Engineer: Which surface of the target does this minibinder cover? The target is a GntR family transcriptional regulator from Bacilli.

Target sequence: MTKKLYLKDQAYEQIKHMIIHGEIDGPVISEQELVDKLGISRTPVREALMRLQNIDNFVTISPKRGIYIREITVKEANDLMDVRLATEMFSFERIGELITDEQIELLDSLIAKQKEMADKDDVHGFLEYDLAYHQAILEIYGNDYFVWILSNITDRLLHLGMRVFTREKERMKQSIEAHISINDAIKAGDFEQAKQNLENHIKTGKKTYLG

Starting binder: MSLVDYLFGSDVSYFSAKTIMALMRLARKLRRLEREGGSEEEMEAVREEMRQVVADFEEEERALQ

This is the structural model for those sequences.
């Protein structure tokens, strides 16, 4: 069952993963360090870096100074959160008609996993369950293109969240409390309050990323 | 098998977030087929995908130990 990948594609995915998860020391790394970490020769690593620079804009290659890891801009952070606001608020409009008790239990379980990750100081795990919570909202509504859009911005959202929550870990608790408030309103049948709580949550995240 | 049927037949906390997200998509696809009168062959194909997602998760967990 092993999928065959070209070494350049494998290097591309592994370097991107390292950038998103903060596994690269400092804002600069050398080609040789990447070769050593990946166990992949220099040519496919170099090809992967060119793609990351020219297509994805994750890095800047300086031939004499190394590989600079690019920061997510305030503009990009704002744009990403606007996509989430638009798709999730639309999906939430009919939440009271669509959500089942089993789906409420799923949402509660995702919050419990977020708490577990936050208690372990596992920011990456926290963010993955955060994304699963918000994906569940889109899945309840059932627009295939909303789910597809979320999947295409997941790497950017993980990268952004790693930057923010690693520096301000108390915000994990704030996010969990927001999810609890949304779920509590759903359980009470107060779907207008639940919608308001979701909107406030996403807008608070937007302010956090912008400063 | 719907997302709800599959997940509540298993402990949700058992799965990784990646696995839960994949199972959510597949369960919704299965429910759509059920509502729209999809063939048993089509529905079984989705159930097999769900079993494969679980098997891949379990293999990944063993590899981390």

Analyst: A mostly helical face. The binder's first helix lies by target L106, S109 and K113, while its second runs from target E128 and Y129 past A132 to the acidic E139 and D144. Structures and outcomes here are all model predictions, so experiments could disagree.

Engineer: Predict the consequence of M24H for target engagement.

Analyst: Probably weaker engagement. Binder M24, in the second helix, nestles against target L106, A132, Q135, A136 and E139. With histidine, no reliable pose emerges. A rigid, polar ring may fit this partly nonpolar patch poorly.

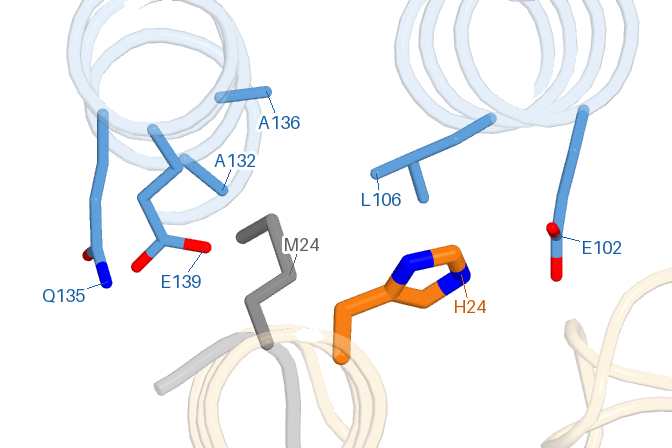
M24H beside target L106, A132, A136 and E139, with the old side chain gray, the new one orange and target residues blue. These views use one predicted model apiece and draw its polar contacts as dashes; the description keeps to bonds found in a majority of the models.

Engineer: How would S13D change engagement?

Analyst: It is predicted to strengthen it. This first-helix position gives up a backbone hydrogen bond to target K113, which the aspartate only grazes, though their opposite charges may help. Binder V12 gains packing against target L110 and K113, while binder A17 loses its hydrogen bond to Y129 and binder I20 leaves L110. This mutant becomes the current lead.

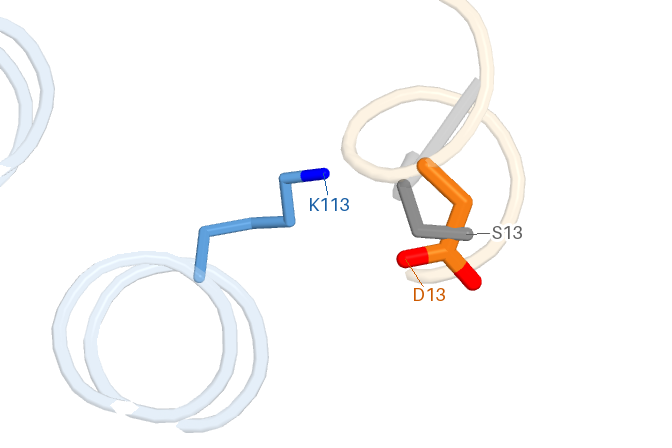
S13D beside target K113.

Engineer: I'm deciding whether to order A17L+R25E. Does it bind better or worse than the current lead?

Analyst: Worse; predicted binding drops. Both sit in the second helix. A17 rests on target E128 and Y129, whereas leucine, in a different pose, meets E128, L131, A132 and T154. Position 25 stays marginal but now puts an acid near target E139. Bulk or charge repulsion could be responsible.

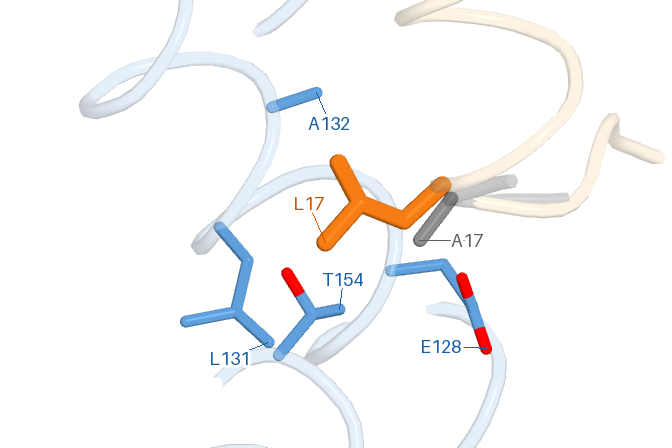
A17L near target E128, L131, A132 and T154, with the old binder overlaid on the new pose.

Engineer: If we introduce S16D, should we expect an improvement?

Analyst: No, expect no meaningful change. Serine and aspartate both just brush target Y129 from the binder's loop, which seems to accept either small polar residue. The current lead stays.

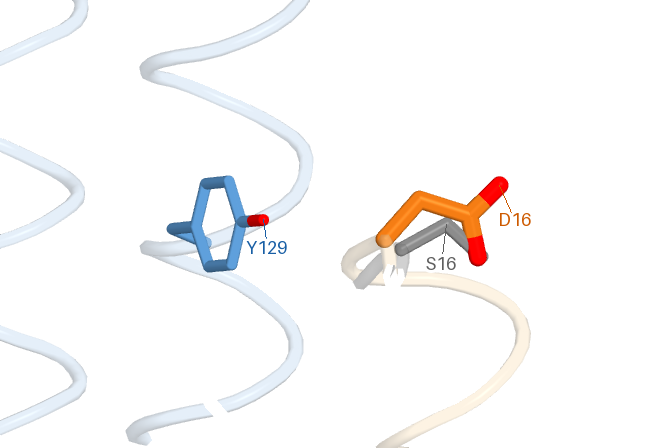
S16D beside target Y129.

Engineer: Summarise the binding consequence of R25T+R28H.

Analyst: Reduced binding is predicted. T25 adds hydrogen bonds to target Q135 and E139. However, binder R28, in the second helix, forms salt bridges with target E139 and D144 and a hydrogen bond to the G142 backbone. Histidine retains only packing and a backbone hydrogen bond with E139. Lost charge pairing is a plausible cause, though the substitutions come together.

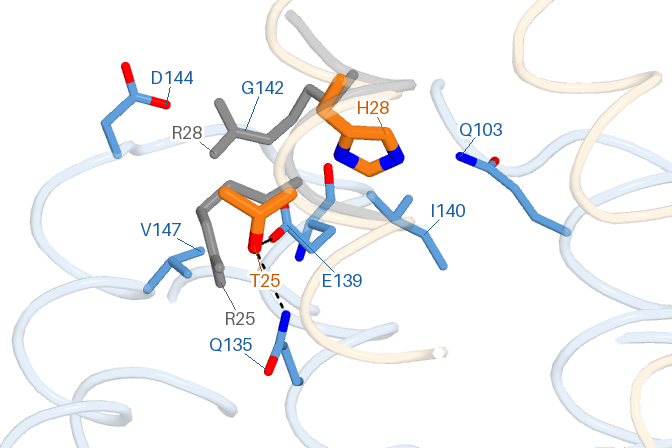
R25T+R28H near target Q135, E139, G142 and D144.

Engineer: What do you predict for G9S+M24F?

Analyst: Probably much weaker engagement. G9, in the first helix, lightly touches target E105 and S109, and M24 lies against A132 and A136. The mutant has no dependable pose. Phenylalanine is nonpolar but may be too bulky, and the serine could also contribute.

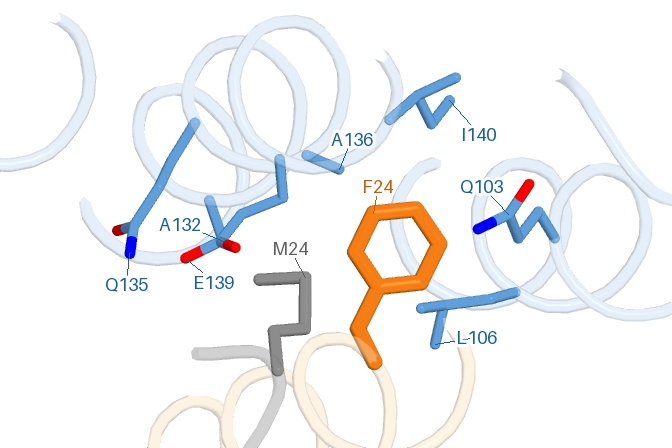
M24F among target L106, A132, Q135, A136 and E139.

Engineer: How would R25P affect engagement?

Analyst: It strengthens engagement in the model. Arginine hardly reaches target Q135 and E139, while proline sits against E139. The pose shifts: binder D13 forms a salt bridge with target K113, though it also nears the like-charged E116, and binder L3 meets E102. Binder V12 leaves L110, and R32 loses its salt bridge to D144. Proline usually strains a helix, so it may act here by reseating the binder. The current lead now carries S13D+R25P.

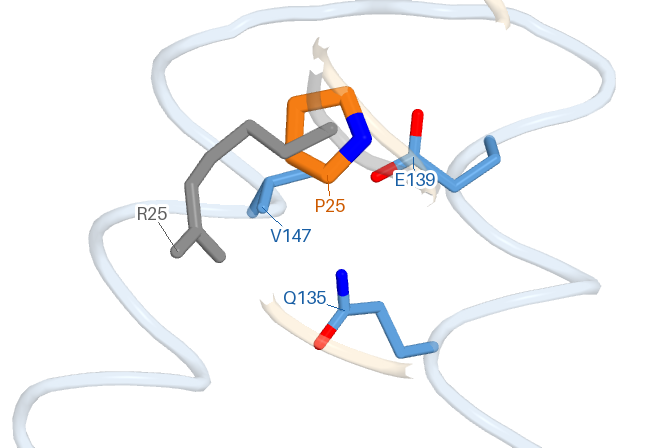
R25P near target Q135, E139 and V147.

Engineer: Would R28M bind better or worse than the current lead?

Analyst: Worse, by prediction. Methionine lies against target Q103 and E139 in a shifted pose, without arginine's salt bridges or its hydrogen bond to G142. Binder F15 also loses its backbone hydrogen bond to Y129. Together with the histidine mutant, this suggests the acidic patch favors a long, positive side chain.

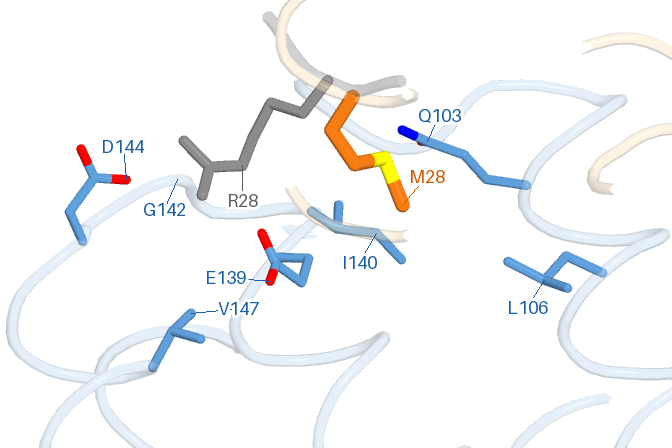
R28M near target Q103, E139, G142 and D144.

Engineer: Should we expect R35E to improve the binder?

Analyst: No, expect a large decline. Neither residue at this second-helix position holds a lasting contact with the target, yet the pose moves and binder D13 loses its salt bridge to K113. Local contacts don't explain it. Reversing the charge might disturb the binder's own helix or its attraction to an acidic surface.

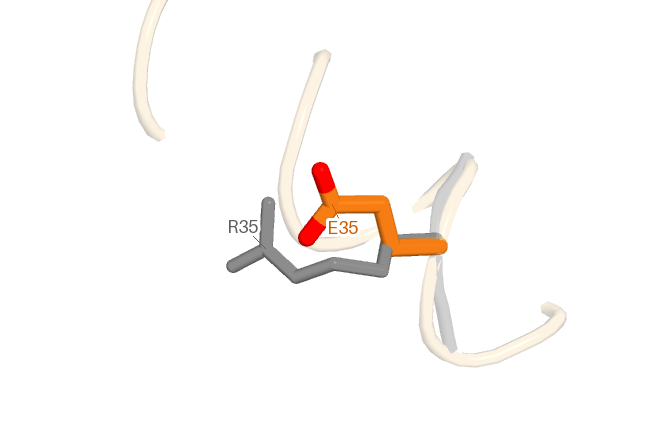
R35E, with the old binder overlaid on the new pose and no target residue near enough to draw.

Engineer: Sum up S16L for binding.

Analyst: Sharply reduced binding is predicted. The loop serine only skims target Y129, and with leucine the binder finds no trustworthy pose. Since aspartate is tolerated, the loop may need a small polar residue to hold its shape.

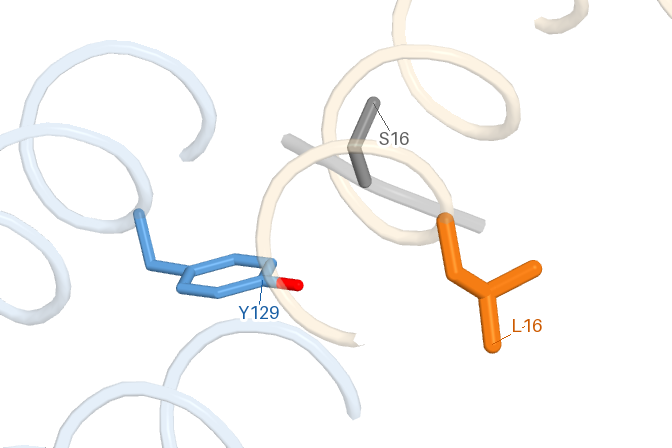
S16L near target Y129, with the mutant overlaid on the earlier pose.

Engineer: Predict what D13E does to engagement.

Analyst: It probably weakens it. Aspartate pairs with target K113, whereas glutamate, in a shifted pose, pairs with K120 and approaches the like-charged D122. Binder Y14 gains packing, but A17 leaves target Y129 and M21 leaves L131. The charge is unchanged, so side-chain length appears to matter.

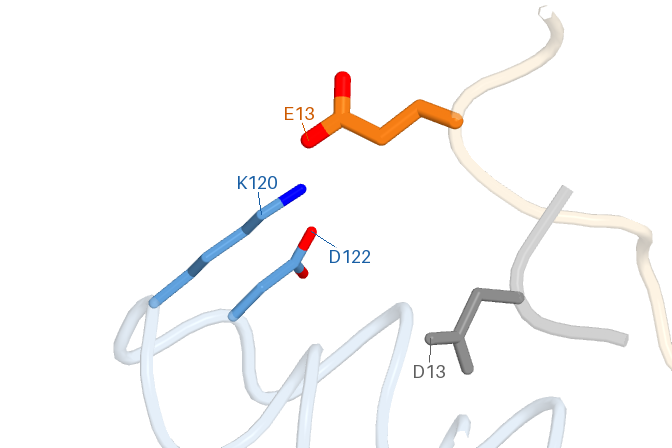
D13E near target K120 and D122, with the old binder overlaid on the new pose.

Engineer: How would V4T+A17G change engagement?

Analyst: It is expected to strengthen it. V4, in the binder's opening loop, leans on target E105, while threonine makes no persistent contact. G17 has only slight contact with target E128 and Y129, where alanine packs. Binder K18 gains a backbone hydrogen bond to E128, F8 meets E102 and V12 regains L110, although the salt bridge from D13 to K113 goes. Glycine may let the helix settle closer, but neither substitution is tested alone. Both join the current lead.

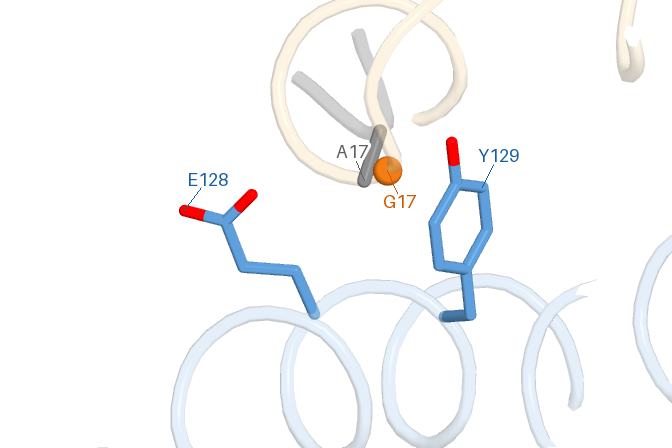
A17G beside target E128 and Y129.

Engineer: Is M24E worth ordering? Does it bind better or worse?

Analyst: Far worse, the model says. Methionine covers target A132, Q135, A136 and E139, and glutamate yields no credible pose. It would probably bury a charge next to the acidic E139. With the histidine and phenylalanine mutants, this points to a need for a flexible, nonpolar side chain.

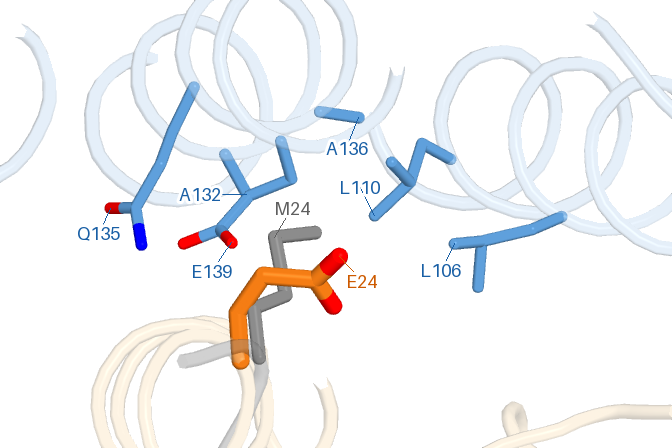
M24E near target A132, Q135, A136 and E139, with the mutant overlaid on the earlier pose.

Engineer: If we introduce V12T, should the binder improve?

Analyst: No, expect about the same binding. Valine, in the first helix, touches target S109, L110 and K113, and the more polar threonine keeps none of these steadily. Binder L3 picks up target E102 and L106, which may compensate. The current lead keeps valine.

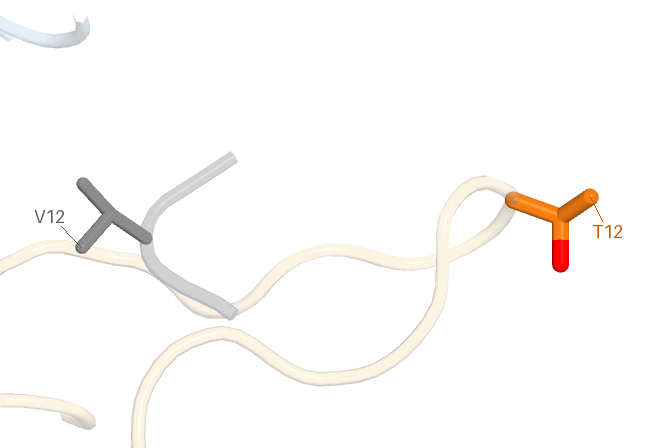
V12T, with the old binder overlaid on the new pose and no target residue near enough to draw.

Engineer: Summarise the consequence of G17A+P25R.

Analyst: Greatly reduced binding is predicted. Both restore starting residues. A17 again rests on target E128 and Y129, R25 trades proline's packing for a backbone hydrogen bond with E139, and binder R32 regains its salt bridge to D144. But binder F15 and K18 lose their backbone hydrogen bonds to Y129 and E128, and M21 leaves E128. Those contacts may matter more than the ones restored, though the effects of the two substitutions can't be separated.

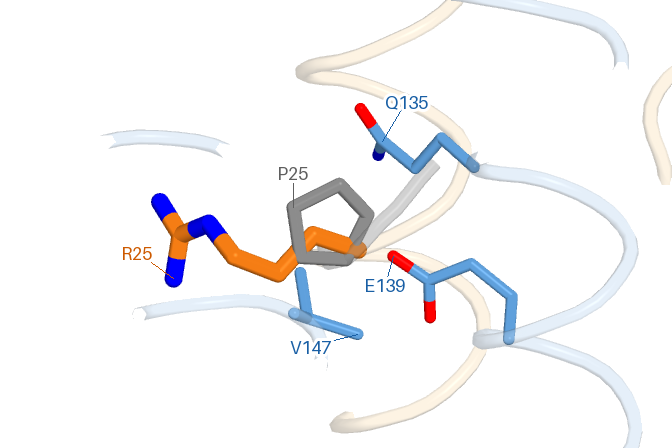
P25R near target Q135, E139 and V147.

Engineer: Which design is best overall?

Analyst: The one carrying V4T+S13D+A17G+R25P. It is predicted to bind far better than the start, with a confidently modelled interface.

Final binder: MSLTDYLFGSDVDYFSGKTIMALMPLARKLRRLEREGGSEEEMEAVREEMRQVVADFEEEERALQ

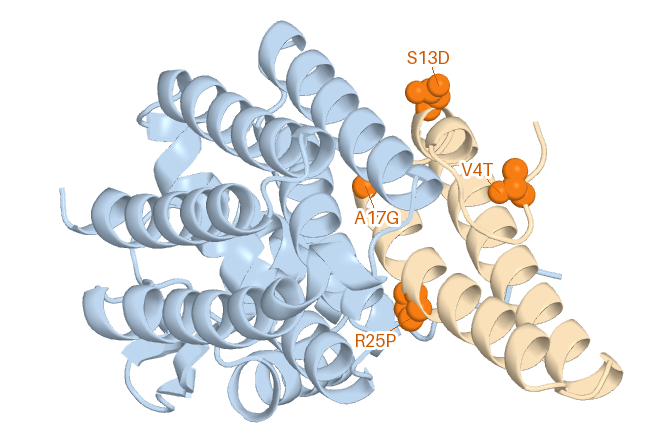
The final complex, with the target pale blue, the binder pale orange and side chains that differ from the start as orange spheres.

Engineer: So what does this target want from a binder?

Analyst: The predictions favor a flexible, nonpolar M24 over target A132 and A136, with M21 packed alongside, and a long, positive R28 reaching E139 and D144. Backbone hydrogen bonds tie binder G9, F15 and K18 to target S109, Y129 and E128. They also favor aspartate at binder position 13, proline at 25, a small polar residue at 16, and glycine at 17, at least when paired with T4. Position 12 accepts valine or threonine. They argue against rings or an acid at 24, losing the charge at 28, leucine at 16, and glutamate at 13 or 35, even though 35 makes no steady contact with the target.